The target is the LtfC/p132/Gp6 beta-sandwich domain-containing protein from Nocardiaceae.

Target sequence, possibly a single domain: MKSYGLGWSPHRNHINLYTGADWILERTNPDGIFPPGTSIEIKWENGQTWPGSIDGDTVSWRVESATVALVPDQTEFTIWVRYPNAETSTTDDYPWIIGAARYQK

Starting antibody Fv, numbered sequentially along each chain: VH: QVQLVQSGAEVKKPGASVKVSCKGSGYTFIYTYIHWVRQAPGQRLEWIGEIDPEDGETKYNQKFKGRVTLTVDISASTAYMELSSLRSEDTAVYYCARLPPTIGPSPNGVIWGQGTLVTVSS VL: DVVMTQSPLSLPVTPGEPASISCRSSQSLDYSDGDRYLNWYLQKPGQSPQLLIYGNSNRLSGVPDRFSGSGSGTDFTLKISRVEAEDVGVYYCMQESEDSETFGQGTKVEIK

Structure prediction before any mutation:
């Protein structure tokens, strides 16, 4: 558990990748079921986007190795969470995680 | 649905101790830090400290170190702040607050308790 | 300890007019990780504080876009492009560092 005080900021972390391997991740929302219409996606600075699959309180990724290969080592990313905003008929967007790809040997 | 509910107001004499409770509900308690902040009448907000409910690790504002103890009861999803050797200057509203969860996305942001008035008077 | 100094301490405004609140820190908040741990809170009368702006310029979900934060180094500003009656209360800037969190004195915004 990482402390950020009484403000908020994106968590700093890496996405660890392995050449030739699929990338799989699952995370559970500790506050319960995501509001309907929520989207979560990894946006890479090289233009690649990896959308997450939301089921109830869980977001998951399965990214095939050929798609993983399109992301070079040290490429920066932001994982965006976009909640529906019924008042504006748009989304409220904020960064969840920021970091870079890190290829493991 | 995510909320922090604090114990009721307290009146204490100088030299006593007070223990304020903060019960979290609607979320997984161990995934967020709990912070404590106070506000004396007409004064600015003042940070007291923080506790990681998962392992009980604490940080304290040095002003309060030695007089404040932060604890948690994970099974009750409750954090506690105990302040000892009370003085009239400790009269304030005491708040708990939780951070956004660190292991999953959440729209709730920082959630504050309703505050607990502690009055220290002769 | 990082001291946070706000000005003005009192800000009467006419509804519909802009408001600007200044916050100065005793040391730079430009950290090496590129983040600025400078936040803005609003405390409405009789209520708990509520976070408006995190990381200098990021609006929390549900905060109207008339609120904006900016600044760097030791100088930060919260702007309200058009003040509404619901915006009254005390605004605090707040810094967080690895060892401490400190709030400014507060700026009371009220309708004149």
């Amino acid at each position: 558990m990482k402390s950020y005080g009484l403000g908020w900021s994106p968590h700093r972390n890496h996405i660890n990748l392995y050449t030739g391997a699929d990338w799989i991740l699952e995370r559970t929302n500790p506050d319960g079921i995501f509001p309907p219409g929520t989207s979560i996606e990894i946006k890479w600075e090289n233009g690649q986007t990896w959308p997450g699959s939301i089921d109830g309180d869980t977001v998951s990724w399965r990214v095939e190795s050929a798609t993983v290969a399109l992301v070079p080592d040290q490429t920066e990313f932001t994982i965006w969470v976009r909640y529906p905003n019924a008042e504006t008929s748009t989304t409220d967007d904020y960064p969840w995680i920021i970091g870079a790809a890190r290829y493991q040997k | 649905q995510v909320q922090l509910v604090q114990s009721g107001a307290e009146v204490k004499k100088p030299g006593a101790s007070v223990k304020v409770s903060c019960k979290g509900s609607g979320y997984t308690f161990i995934y967020t830090y709990i912070h404590w902040v106070r506000q004396a009448p007409g004064q600015r907000l003042e940070w007291i400290g923080e506790i990681d409910p998962e392992d009980g690790e604490t940080k304290y504002n040095q002003k309060f170190k030695g007089r404040v103890t932060l604890t948690v009861d994970i099974s009750a999803s409750t954090a506690y702040m105990e302040l000892s050797s009370l003085r009239s200057e400790d009269t304030a509203v005491y708040y708990c607050a939780r951070l956004p969860p660190t292991i999953g996305p959440s729209p709730n942001g920082v959630i504050w308790g309703q505050g607990t008035l502690v009055t220290v008077s002769s | 300890d990082v001291v946070m100094t706000q000005s003005p301490l009192s800000l009467p405004v006419t509804p519909g007019e802009p408001a600007s609140i200044s916050c100065r820190s005793s040391q730079s908040l430009d950290y090496s990780d590129g983040d600025r741990y400078l936040n803005w809170y609003l405390q409405k009368p009789g209520q708990s504080p509520q976070l408006l702006i995190y990381g200098n310029s990021n609006r929390l979900s549900g905060v109207p876009d008339r609120f904006s934060g900016s600044g760097s180094g030791t100088d930060f500003t919260l702007k309200i492009s058009r003040v509404e009656a619901e915006d009254v209360g005390v605004y605090y800037c707040m810094q967080e560092s690895e060892d401490s969190e400190t709030f400014g004195q507060g700026t009371k915004v009220e309708i004149k």

All structures and binding outcomes here are computed predictions, and none has been measured experimentally.

## Round 1: VL Y31D

Aspartate replaces VL Tyr31 in CDR-L1. The starting design cannot be placed reliably on the target, so the tyrosine has no known partners. Predicted binding is unchanged, and the replacement is dropped. Trading the ring for a negative charge leaves the placement uncertain.

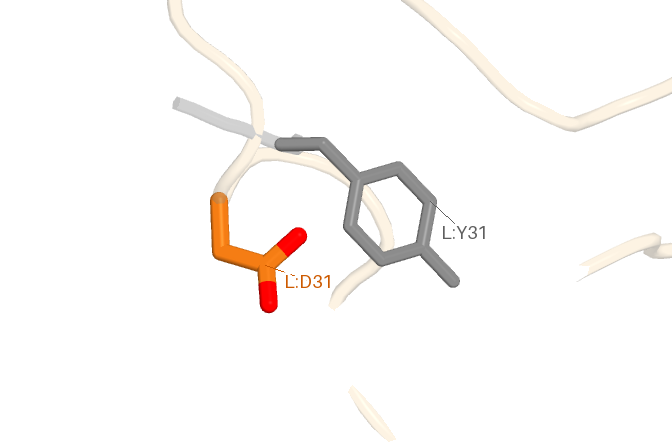
VL Y31D, with the old binder laid onto the new pose, the old side chain gray and the new orange; target residues, blue in close-ups, are too distant to be drawn. Only one of the repeated predictions is pictured each time, with dashes for its possible hydrogen bonds; a bond that most other predictions lack is treated as absent in the text.

## Round 2: VH D52S+P101Q+S106I

These replacements remove a charge from CDR-H2 and, in CDR-H3, exchange a rigid proline for glutamine and a serine for hydrophobic isoleucine. None of the old residues has assignable contacts. Predicted binding is reduced, so the starting design stands. The variant also lacks a dependable pose, and no single replacement can be blamed.

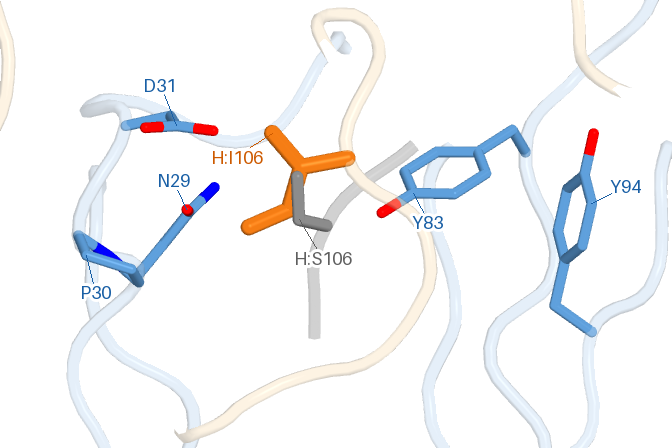
VH S106I with target Asn29, Pro30, Asp31, Tyr83 and Tyr94.

## Round 3: VH T28Y

VH Thr28 in CDR-H1, whose partners are likewise undefined, becomes tyrosine. Predicted binding stays about the same, and threonine is retained. The tyrosine lies against target Thr28, Pro30, Gly32 and Asp57, with a backbone-to-backbone hydrogen bond to Pro30 and a hydrogen bond to Asp57. These contacts do not explain the lack of gain.

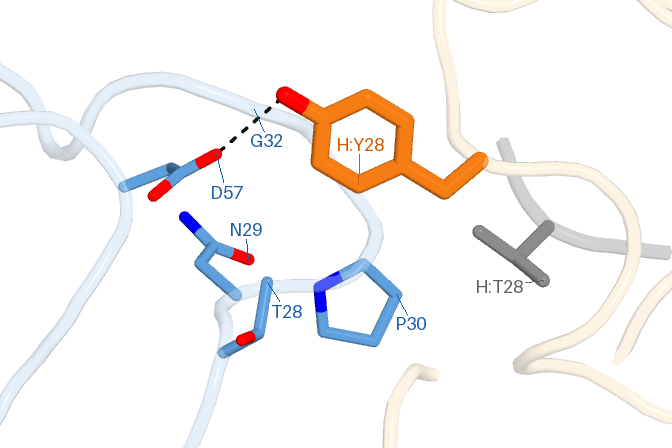
VH T28Y with target Thr28, Asn29, Pro30, Gly32 and Asp57.

## Round 4: VH L99S

Serine replaces VH Leu99, which sits near the base of CDR-H3 with no established contacts. By the model, the variant is more likely to bind, and it becomes the best design so far. The serine rests against target Tyr4. A small, polar side chain may leave room for the target's N-terminal segment where leucine would crowd it.

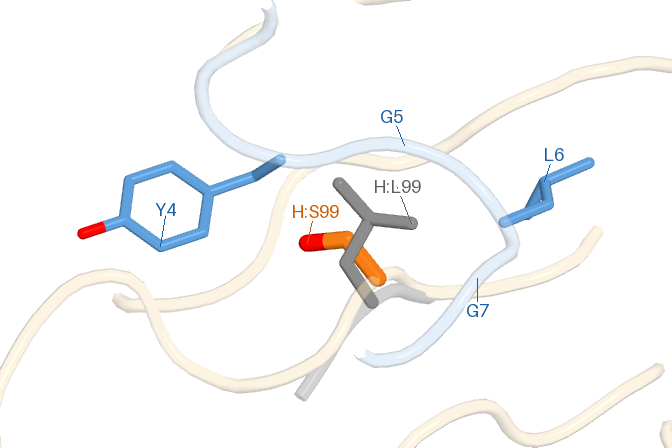
VH L99S with target Tyr4, Gly5, Leu6 and Gly7.

## Round 5: VH S106N

VH Ser106 in CDR-H3, which touches and hydrogen-bonds to target Asp31, becomes the larger asparagine. Predicted binding is unchanged, and serine stays. The asparagine only grazes target Trp8, Asp31 and Tyr83, suggesting that the original hydrogen bond is dispensable.

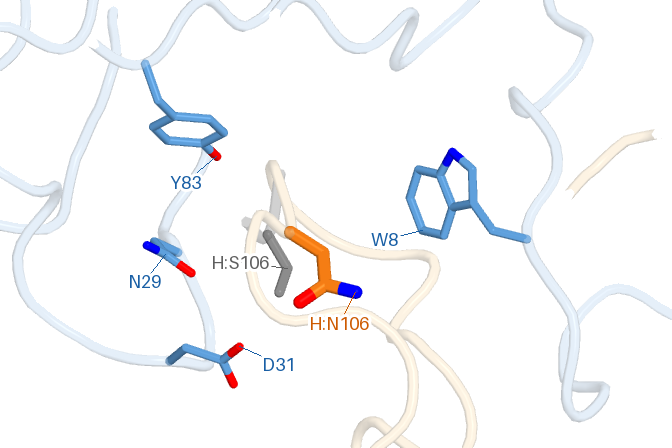
VH S106N with target Trp8, Asn29, Asp31 and Tyr83.

## Round 6: VH E50D

VH Glu50 in CDR-H2 has no persistent target contact, and aspartate shortens it while keeping the charge. The variant is about as likely to bind, by the model, and is set aside. The aspartate also lacks a steady partner. The VH Ser106 backbone gains a hydrogen bond to target Tyr83, while VL Tyr37 leaves target Lys2 and VL Glu101 loses its bond to the target Leu6 backbone. These shifts may cancel.

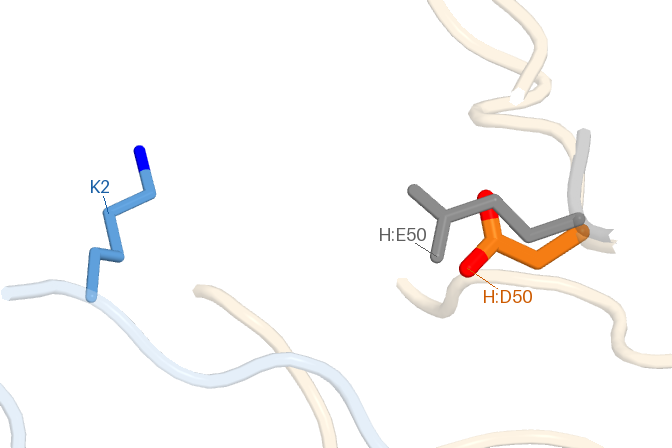
VH E50D with target Lys2.

## Round 7: VL S61N

Asparagine replaces VL Ser61 in CDR-L2, which touches target Asp92 and Tyr94 and hydrogen-bonds to both. Predicted binding holds level, so serine remains. The asparagine still touches target Asp92 and keeps the backbone bond to Tyr94, but the bond to Asp92 disappears, as does the contact of VL Glu98 with target Met1. Neither seems essential.

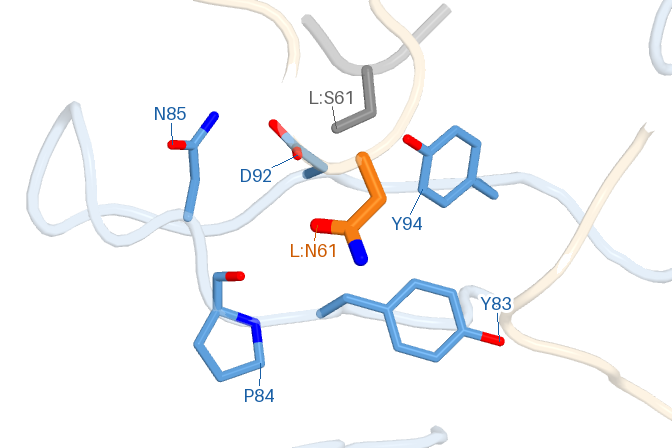
VL S61N with target Tyr83, Pro84, Asn85, Asp92 and Tyr94.

## Round 8: VH T102P

VH Thr102 in CDR-H3, which lies against target Tyr4, becomes proline. Predicted binding is improved, and the replacement joins VH L99S in the best design so far. The proline keeps that contact and adds a backbone hydrogen bond to target His11. VL Asp35 loses a salt bridge with target Arg12, and VL Tyr37 and Glu98 part from target Lys2 and Met1. Proline restricts backbone rotation, so a better-held loop may outweigh these losses.

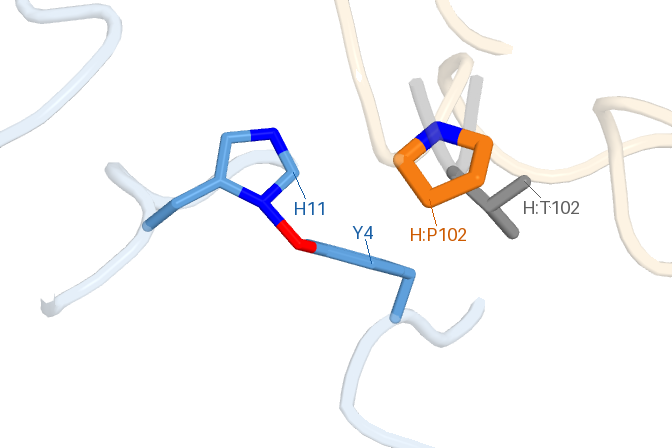
VH T102P with target Tyr4 and His11.

## Round 9: VH I103F + VL Y31D + VL E96D

VH Ile103 in CDR-H3, which only brushes target Trp96, becomes phenylalanine. Aspartate replaces both VL Tyr31, whose backbone hydrogen-bonds to target Arg12, and VL Glu96 in CDR-L3, which bonds to the backbone of target Leu6 and Gly7. By the model, this design is far more likely to bind, and all three replacements are carried forward.

VH Phe103 nestles among target Thr28, Asn29, Pro30, Phe34, Ile40, Val59, Val81 and Trp96, and its backbone bonds to target Tyr83. VL Asp31 has no lasting contact, while VL Asp96 keeps the bond to target Gly7. Elsewhere, VH Ser99 gains hydrogen bonds to the backbone of target Tyr4 and Gly5, and VL Asp35 regains its salt bridge, though VL Tyr37 and Leu51 lose contacts.

Filling a largely hydrophobic pocket with an aromatic ring is a plausible cause, but the round does not isolate it. VL Y31D alone is neutral in round 1, on a different background.

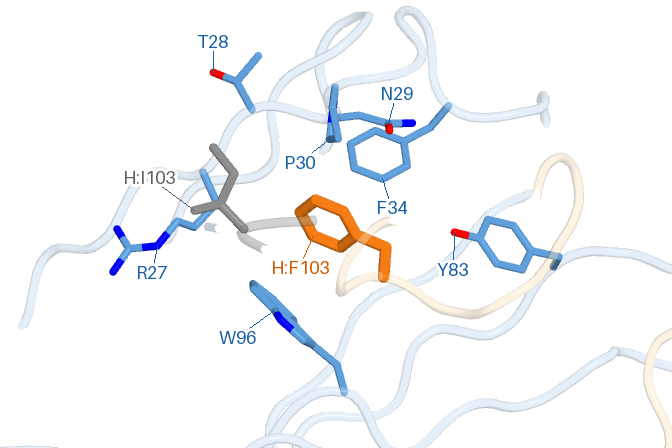
VH I103F, with the old binder laid onto the new pose, beside target Arg27, Thr28, Asn29, Pro30, Phe34, Tyr83 and Trp96.

## Round 10: VH Y33D

Aspartate replaces VH Tyr33 in CDR-H1, which leans on target Tyr4. Predicted binding is reduced, and tyrosine is kept. The aspartate hydrogen-bonds to target Ser3, and VH Pro100 and Pro102 gain packing, but VH Thr28 and His35 lose their bonds to the backbone of target Pro30 and Tyr4. A short carboxylate probably cannot supply the ring's broad supporting surface.

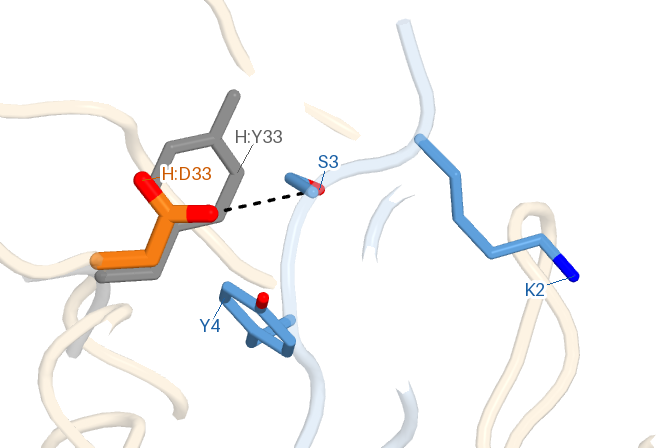
VH Y33D with target Lys2, Ser3 and Tyr4.

## Round 11: VH R98N

VH Arg98, at the base of CDR-H3, forms a salt bridge with target Asp31 and is changed to asparagine. The variant is far less likely to bind, by the model, and is discarded. It can no longer be placed reliably. Asparagine lacks arginine's reach and charge, which suggests that the salt bridge helps anchor the complex, though arginine may also shape the loop.

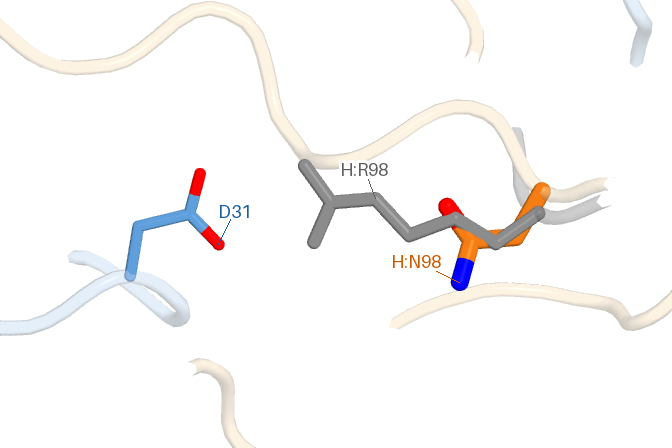
VH R98N, with the variant laid onto the earlier design's pose, beside target Asp31.

## Round 12: VH Y31V+T32Q+A97K

In CDR-H1, VH Tyr31 rests on target Pro30 and VH Thr32 skims target Ser3, while VH Ala97 at the start of CDR-H3 just reaches target Leu6. They become valine, glutamine and lysine. Predicted binding is sharply reduced, and none is kept. No trustworthy pose remains. Losing the ring or forcing a long, charged chain into alanine's space could be responsible, but the effects cannot be separated.

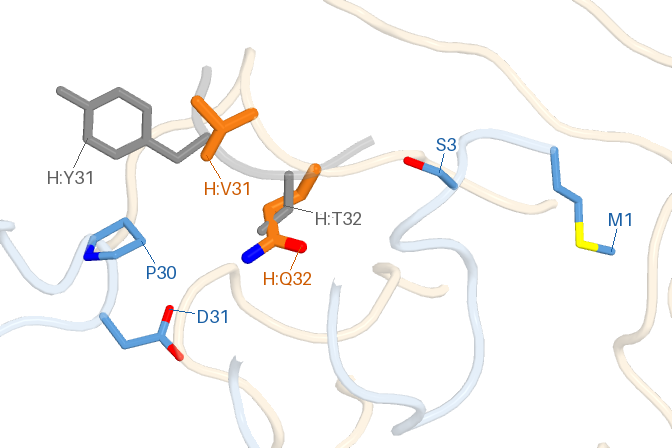
VH Y31V+T32Q with target Met1, Ser3, Pro30 and Asp31.

## Round 13: VL D96N

VL Asp96, hydrogen-bonded to the target Gly7 backbone, becomes its neutral counterpart, asparagine. Predicted binding is reduced, so aspartate stays. The amide bonds to the target Tyr4 backbone instead, VH His35 and Ser99 lose their bonds there, and VH Tyr33 shifts from target Tyr4 to Met1 and Ser3. Exchanging an acceptor oxygen for a donor group appears to rearrange the network holding this segment.

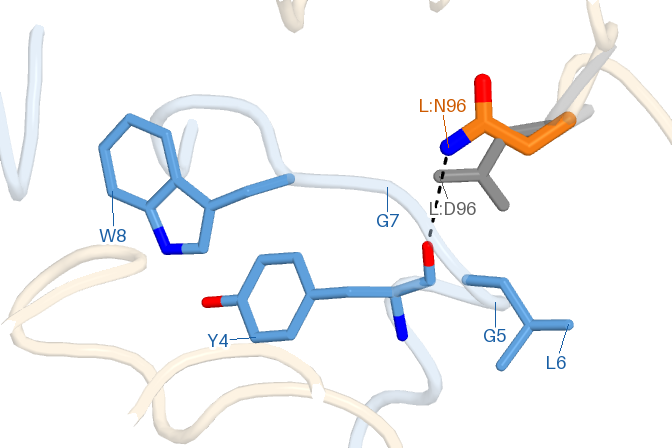
VL D96N with target Tyr4, Gly5, Leu6, Gly7 and Trp8.

## Round 14: VH P107K

Lysine replaces VH Pro107 in CDR-H3, which fits against target Pro35 and Tyr83. By the model, the variant is less likely to bind, and proline is retained. The lysine finds no stable partner, and VH Tyr27 loses touch with target Asp31. Gains elsewhere, including a salt bridge between VL Asp33 and target Arg12, apparently cannot make up for proline's compact packing and rigidity.

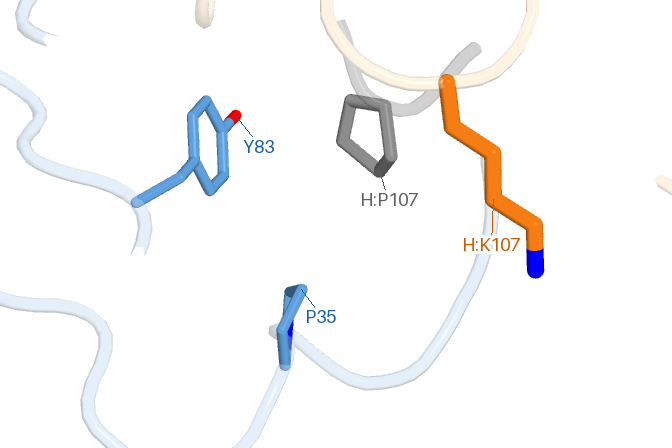
VH P107K with target Pro35 and Tyr83.

## Round 15: VH S99I

VH Ser99 touches target Ser3 and Tyr4 and hydrogen-bonds to the backbone of Tyr4 and Gly5. With isoleucine in its place, predicted binding is greatly reduced, and the replacement is rejected. The isoleucine contacts target Tyr4 and Leu6 but makes neither bond. Despite some new contacts elsewhere, VH Thr28 and Phe103 also lose their bonds to target Pro30 and Tyr83. Together with round 4, this suggests that the site suits a small hydrogen-bonding residue better than a bulky aliphatic one.

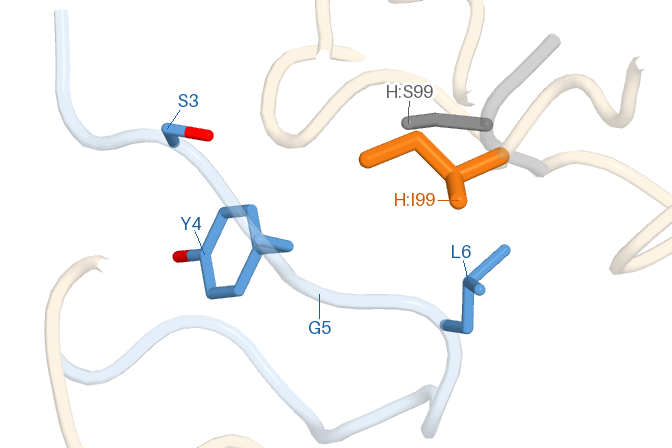
VH S99I with target Ser3, Tyr4, Gly5 and Leu6.

## The final design and what the target favors

The best design overall comes from round 9 and carries VH L99S+T102P+I103F and VL Y31D+E96D. Its predicted binding is greatly improved over the start, although the modelled interface is only moderately certain.

Final sequence: VH: QVQLVQSGAEVKKPGASVKVSCKGSGYTFIYTYIHWVRQAPGQRLEWIGEIDPEDGETKYNQKFKGRVTLTVDISASTAYMELSSLRSEDTAVYYCARSPPPFGPSPNGVIWGQGTLVTVSS VL: DVVMTQSPLSLPVTPGEPASISCRSSQSLDDSDGDRYLNWYLQKPGQSPQLLIYGNSNRLSGVPDRFSGSGSGTDFTLKISRVEAEDVGVYYCMQDSEDSETFGQGTKVEIK

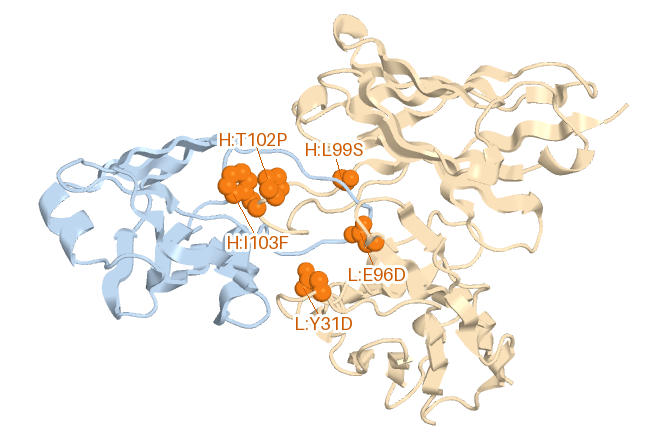
The whole final complex, with the target pale blue, the binder pale orange and the side chains that differ from the start as orange spheres.

The predictions favor a binder that holds the target's N-terminal segment between VH and VL, largely through hydrogen bonds to its backbone. That calls for a small polar residue at VH 99, a carboxylate at VL 96 and an aromatic ring at VH 33 beside target Tyr4. In CDR-H3, they also favor arginine at VH 98 opposite target Asp31, and prolines at VH 102 and 107. Phenylalanine at VH 103 fills the hydrophobic pocket around target Phe34 and Trp96, though its separate contribution is untested.

By the same predictions, the things to avoid are aliphatic bulk at VH 99, asparagine in place of the charge at VH 98 or VL 96, and charged replacements for the rings at VH 33 and 107.